Interviewer: The target is a reverse transcriptase RNase H-like domain-containing protein from the Closterium peracerosum-strigosum-littorale complex, possibly just one domain of it.

Its sequence is: MSPPVLRISDPNRPYEFVTDVSDIAIGAVLLKDFGDGLQPVAYESRKLQGAEKNYAVHDKEMLAIVHAFKTWRCCLTGADVTVRTDHKSLQYLRAQPNLNPRQIRWLDFLESNFHYTITYKRGANNIADALTRPTVHTAAILIAQSNPLLT

The starting design, a 69-residue minibinder, is: DEEIKKEIIKLFKTNSEIRLAGYIYLILAFMKKKKSFDFSKLTNEELLSMAADAFSKEVKKELERLKNQ

Where do they meet?

Designer: The binder's three helices gather around a target helix that includes T135, V136, A139, A140 and I143. Its second helix and the following loop also lie along the target strand from Q39 to Y43. All structures here are predictions, and each binding outcome comes from scoring those predicted interfaces, not from measurement.

Interviewer: Each variant builds on the current lead, the best design so far. What does S16K do?

Designer: Computed binding goes up, so this becomes the current lead. Neither serine nor lysine at this spot in the binder's second helix keeps a steady hold on the target, so the contacts leave the gain unexplained.

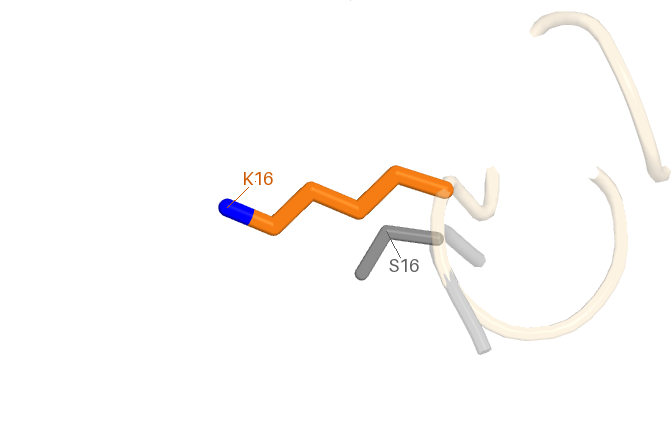
The S16K swap, with no target residue close enough to draw; close-ups show old side chains in gray, new ones in orange and target residues in blue. Here and below, any dashes link polar atoms that lie close in one sampled model; the text goes by what most predictions agree on, which may be fewer bonds.

Interviewer: What about Y25F with R65E?

Designer: That variant is inferior by the score, and no reliable complex is predicted. In the lead, binder Y25 rests against target T132 and V136 and hydrogen-bonds to T132, while binder R65 only grazes target H137. Phenylalanine lacks the hydroxyl, a plausible cost, but the charge reversal could matter too.

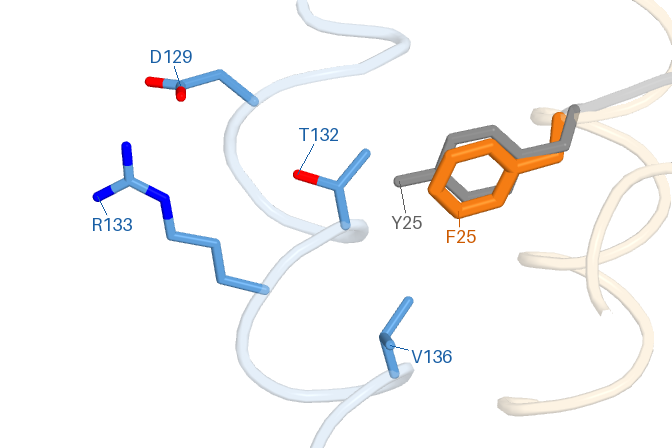
Y25F beside target T132, R133 and V136.

Interviewer: And R19F with F39T?

Designer: Computed binding goes down, and the binder's placement is uncertain. Its R19 normally makes a salt bridge and a backbone hydrogen bond with target D36, which phenylalanine cannot reproduce. In the loop, threonine offers much less surface than binder F39 lays against target P40 and V41.

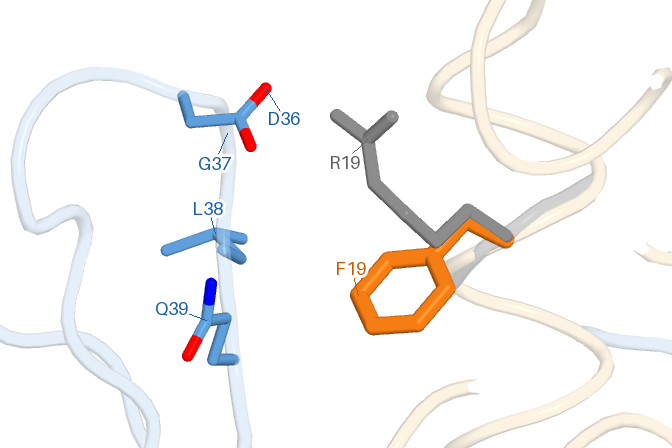
R19F overlaid on the earlier pose, near target D36, G37 and L38.

Interviewer: How does F37K fare alone?

Designer: By the score, it is inferior. Binder F37 pairs backbone to backbone with target Y43, whereas the lysine hardly reaches it, and binder L47 leaves target P40. Lysine has the same backbone groups, so the loop probably settles differently.

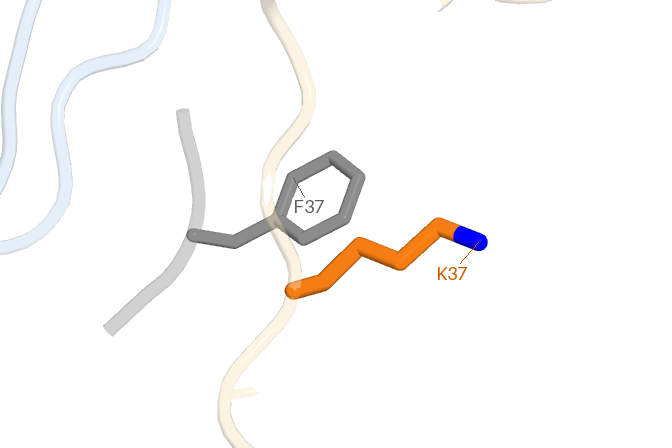
F37K, with the old binder overlaid on the new pose and no target residue close enough to draw.

Interviewer: What if F37K comes with L20Q and L63I?

Designer: Computed binding goes up sharply, and all three swaps enter the current lead. Binder L20 lay against target L31 and L38; glutamine instead touches G37 and hydrogen-bonds to the L38 backbone. Binder I63 covers target A140 as leucine did, and this time K37 keeps the pairing with target Y43. Salt bridges also form from binder K34 to target D20 and from binder E58 to target R133. Since F37K alone did worse, the gain presumably needs one or both of its companions.

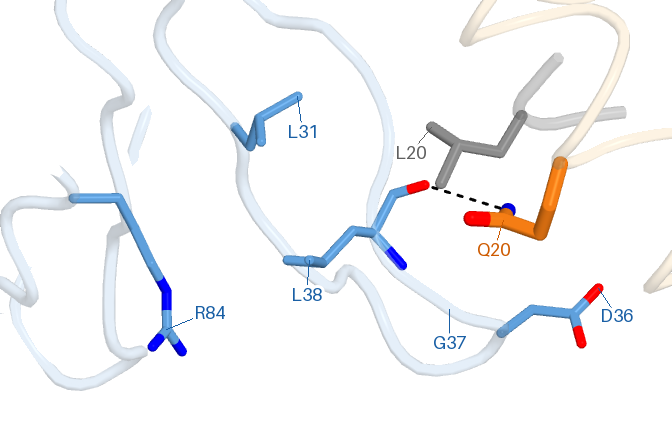
L20Q among target L31, D36, G37 and L38.

Interviewer: Then I4L, Q20L and R65K?

Designer: The result is far inferior by the score. Binder L4 settles against target I143, and L20 regains its greasy contacts but gives up the hydrogen bond to target L38. Binder K65 sits near target R133, positive against positive, and the bridge from binder K34 to target D20 disappears. This fits a preference for glutamine at 20 without isolating it.

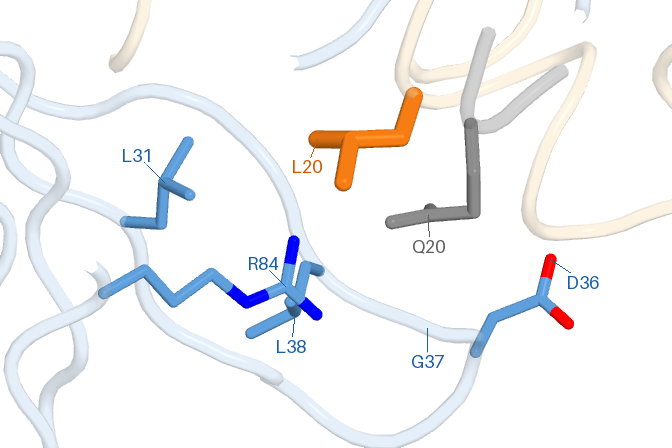
Q20L with target L31, G37 and L38.

Interviewer: How about I4V, Y23D and S40A?

Designer: Computed binding goes down steeply, with no dependable docking. In the lead, binder I4 is marginal, Y23 lies against target Q39 and P40, and S40 shares a backbone hydrogen bond with target V41. Replacing a broad ring with a small charged group looks costly, though the swaps cannot be separated.

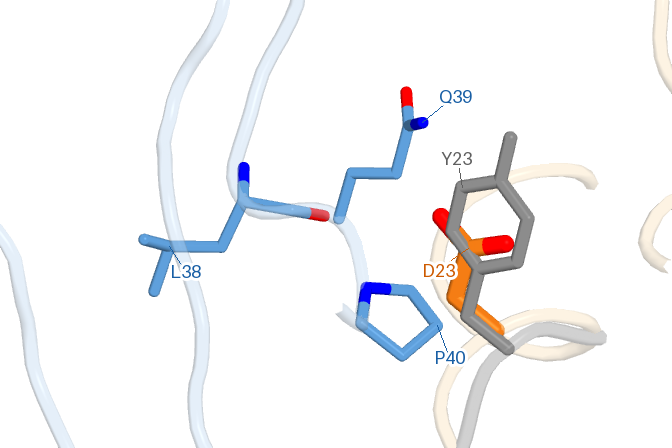
Y23D overlaid on the earlier pose, by target L38, Q39 and P40.

Interviewer: What happens with A21E, K35G and R65K?

Designer: They are much inferior by the score, despite new bonds. Binder A21 sat against target T132 and T135; glutamate keeps T135 and bridges to R133. Binder G35 gains a backbone bond to target S45, and K65 has no lasting contact. However, binder I24 and Y25 both lose target T132, suggesting that the bulkier glutamate disturbs a close fit between helices.

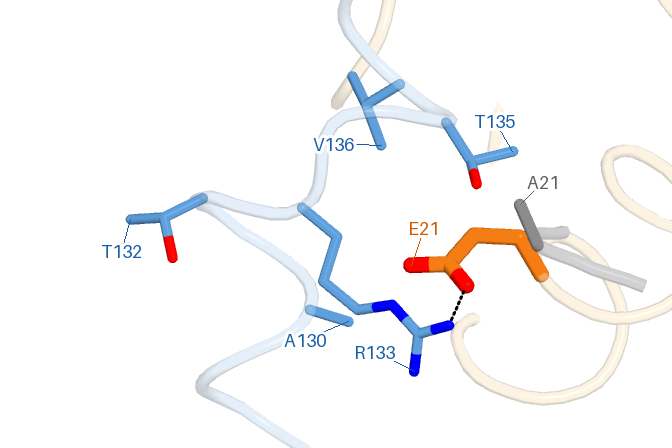
A21E facing target T132, R133 and T135.

Interviewer: And K34P by itself?

Designer: Computed binding goes down a long way, leaving no trustworthy arrangement. Binder K34 bridges to target D20 and bonds through its backbone to target S45. Proline removes both the charge and the backbone NH while stiffening the loop, and any of those could be responsible.

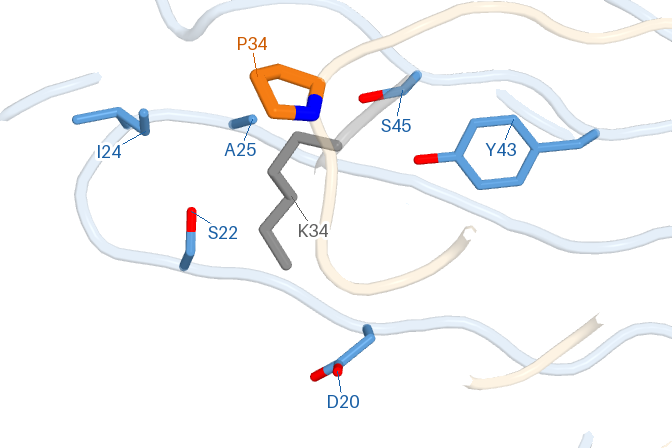
K34P near target D20, A25, Y43 and S45.

Interviewer: What of E7P with D38G?

Designer: The score rates it far inferior, and the model cannot place it with confidence. Binder E7 leans on target I143 from the first helix, which proline would tend to break. Binder D38 only skims target V41 and A42, but glycine might loosen the loop.

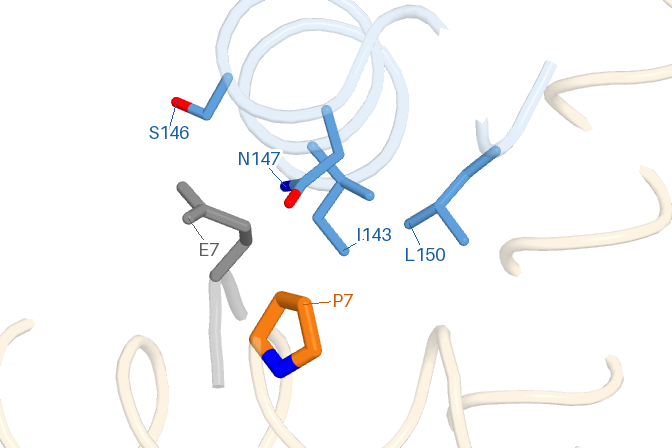
E7P alongside target I143, S146 and L150.

Interviewer: Suppose Y23L accompanies S40A?

Designer: Computed binding goes down heavily, with no convincing complex. Leucine is hydrophobic but lacks the flat face that binder Y23 can offer target Q39 and P40. S40A is present again, though, so the loss cannot be pinned on the ring.

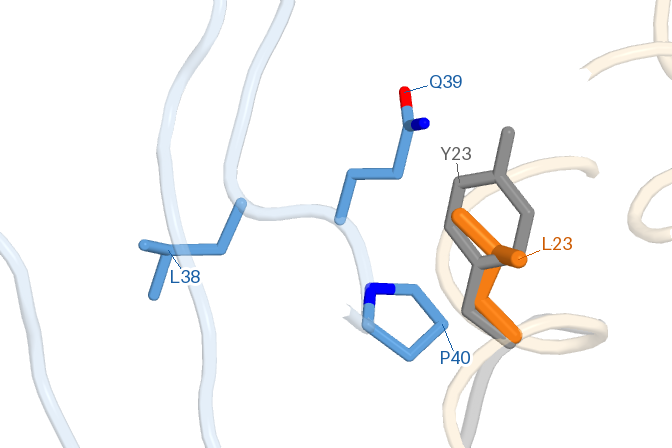
Y23L overlaid on the earlier pose, next to target Q39 and P40.

Interviewer: What do M31L, L47G and E62Y give?

Designer: A variant far inferior by the score, with a shifted pose. Binder position 31 trades target Y43 for A25, G47 loses the leucine's contact with target Q39, and Y62 still touches target H137 but lacks the glutamate's hydrogen bond. The bonds from binder Y25 to target T132 and binder K34 to target D20 also go, so the disruption seems widespread.

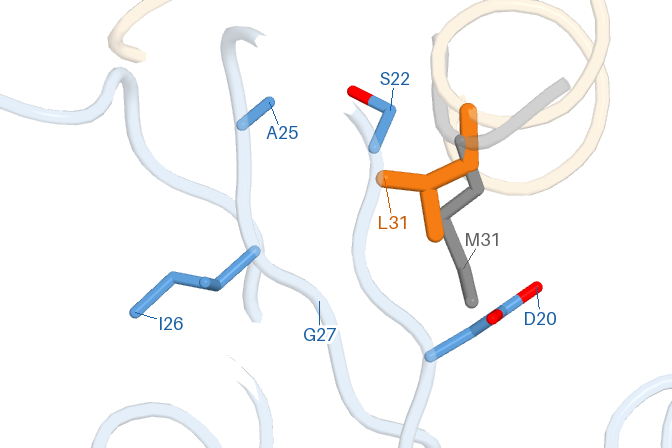
M31L near target D20, S22 and A25, with the old binder overlaid on the new pose.

Interviewer: And L28R, S40A and N44F?

Designer: Computed binding goes down markedly. At binder position 28, arginine turns a faint contact into a salt bridge with target D129, while F44 merely brushes target M1 and P4. Binder A40 loses the backbone bond to target V41, and the bridge from binder K34 to target D20 breaks. The new charge pair apparently cannot make up for a weakened loop.

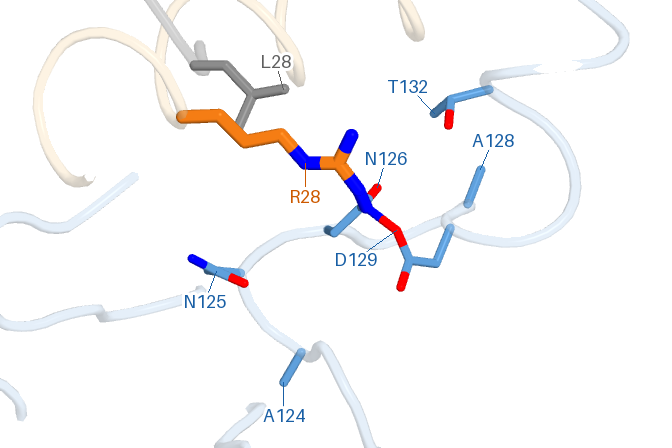
L28R with target N125, A128 and D129.

Interviewer: How does L42M with K67E do?

Designer: It is greatly inferior by the score, and its docking is unresolved. Binder L42 has no regular target partner, while K67 touches target T151 and hydrogen-bonds to its backbone. T151 ends the chain shown, so its terminal carboxylate might repel glutamate, an effect a longer target could lack.

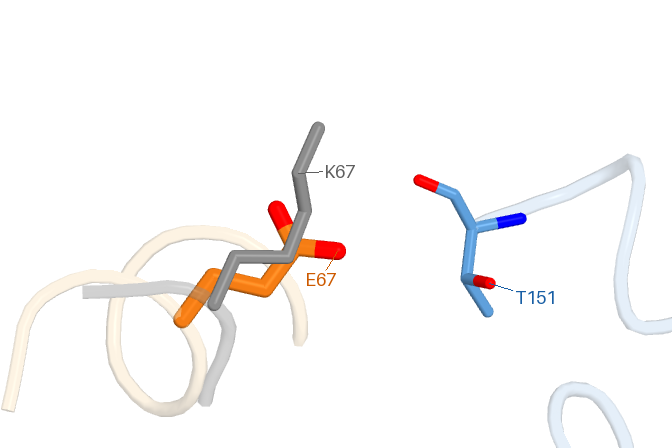
K67E overlaid on the earlier pose, beside target T151.

Interviewer: What about I24A with K37Y?

Designer: Computed binding goes up, and both swaps join the current lead. Binder I24 touched target T132, whereas alanine nestles against I127 and A128. Binder Y37 retains the backbone pairing with target Y43. Binder L28 now meets target A128, and binder K34 meets target A25. The smaller side chain may let the helix sit closer, but the tyrosine could share the credit.

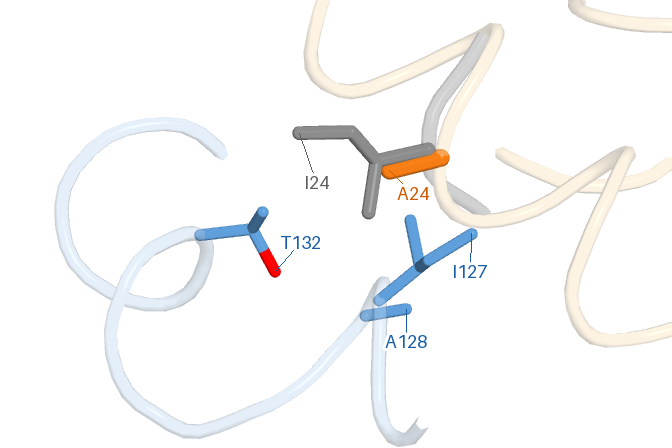
I24A against target I127, A128 and T132.

Interviewer: And S36E with Y37F?

Designer: By the score, that is far inferior. Binder S36 hydrogen-bonds to target E44 and the S45 backbone; glutamate loses both bonds and puts one negative charge beside another. Binder F37 then scarcely touches target Y43. Phenylalanine paired with that residue in an earlier lead, which makes the glutamate the likelier cause.

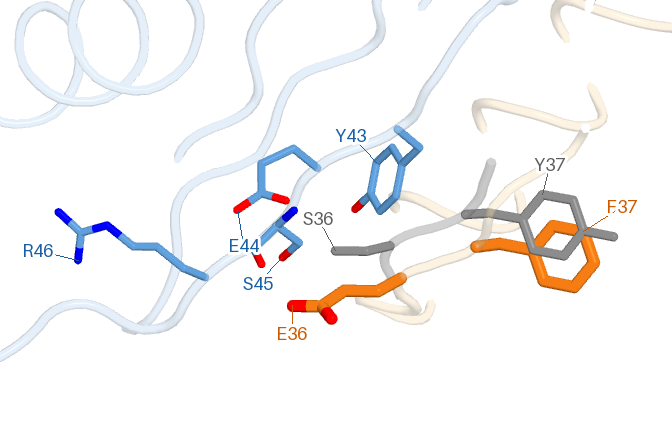
S36E and Y37F along target Y43, E44 and S45.

Interviewer: What comes of Y23D with V59Y?

Designer: Computed binding goes down substantially, and no firm pose emerges. Aspartate again removes the binder's ring from target Q39 and P40. In the third helix, binder V59 fits against target A140, where tyrosine may be too bulky.

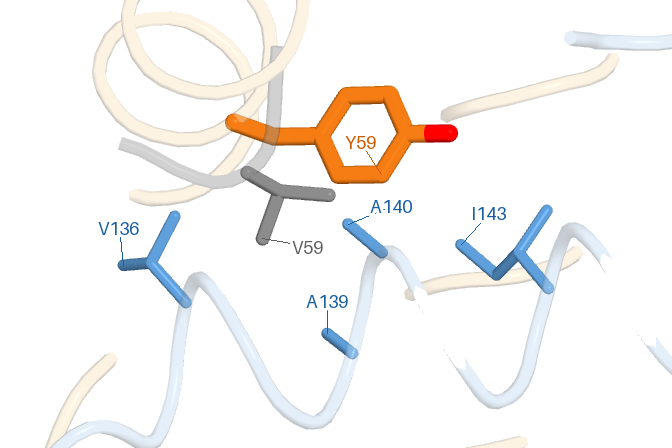
V59Y facing target V136, A139, A140 and I143.

Interviewer: How about E17K, Y23W and F55H?

Designer: The combination is far inferior by the score, without a credible placement. Binder E17 is only in glancing contact with target T135. Tryptophan enlarges the ring over target Q39 and P40, and histidine puts a polar group where binder F55 covers target V136 and A139. Crowding or poorer hydrophobic packing could each explain it.

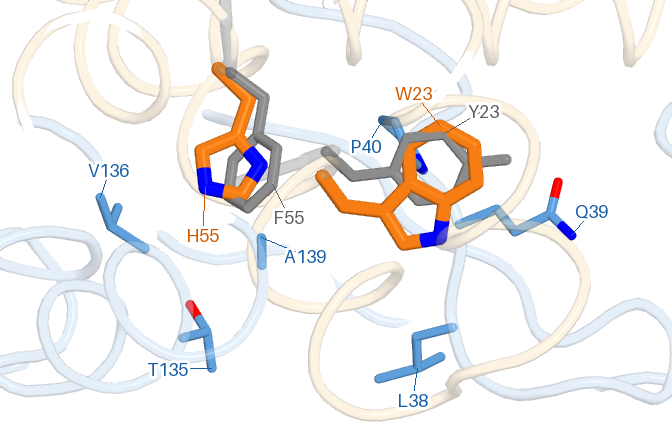
Y23W and F55H with target Q39, P40, V136 and A139.

Interviewer: And F39Y with E62T?

Designer: Here computed binding goes down considerably, and the complex is again uncertain. Binder F39 lies along target P40, V41 and A42, where an added hydroxyl may not fit. Threonine is probably too short to copy the hydrogen bond from binder E62 to target H137.

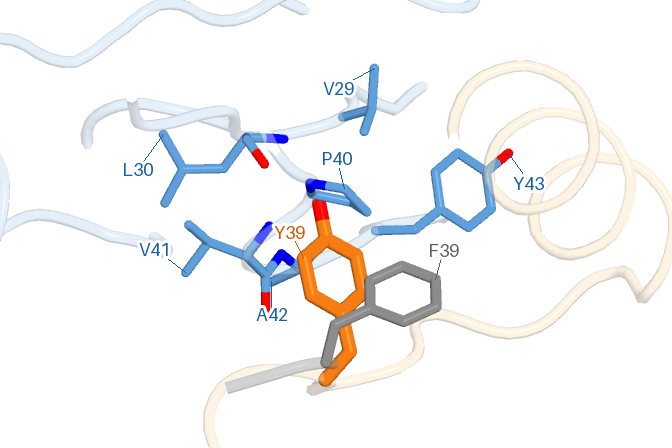
F39Y overlaid on the earlier pose, near target P40, V41, A42 and Y43.

Interviewer: Which design is best overall?

Designer: The one carrying S16K, L20Q, I24A, F37Y and L63I. It is far superior to the start by the score, with a confidently predicted interface.

Its sequence is: DEEIKKEIIKLFKTNKEIRQAGYAYLILAFMKKKKSYDFSKLTNEELLSMAADAFSKEVKKEIERLKNQ

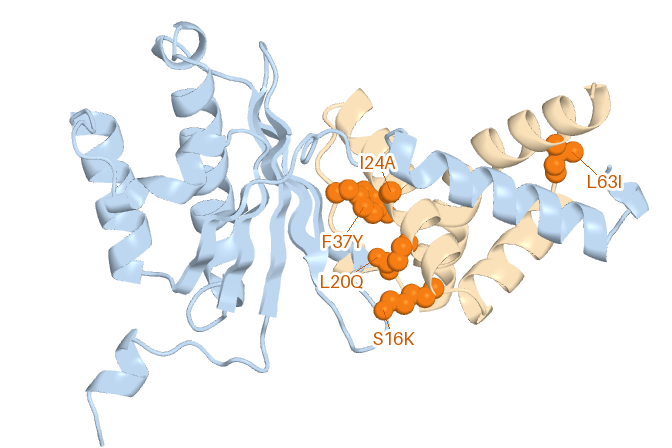
The whole final complex, with the target pale blue, the binder pale orange and side chains that differ from the start as orange spheres.

Interviewer: So what does this target want from a binder?

Designer: The predictions favor hydrophobic cover on the target helix, with binder L11, I18, F55, V59 and I63 over the stretch from T135 to I143. Small residues at binder positions 21 and 24 seem to suit the close approach near target A128 and T132. Hydrogen bonds from binder Y25 to target T132 and binder E62 to target H137 flank that packing.

Along the target strand, they favor a binder loop whose positions 37, 39 and 40 pair with the backbone of Y43 and V41, with the binder's Y23 and F39 rings against target P40. Polar partners should match their neighbors: binder R19 with target D36, Q20 with the target L38 backbone, K34 with target D20, and S36 with target E44. Lysine is also favored at binder position 16, for no visible reason.

The predictions argue against proline at binder position 34, like charges side by side, and new salt bridges that come at the expense of existing contacts. Every variant replacing binder Y23 or S40 also does worse, but those swaps always come with others, so that warning, like most of these preferences, remains an inference.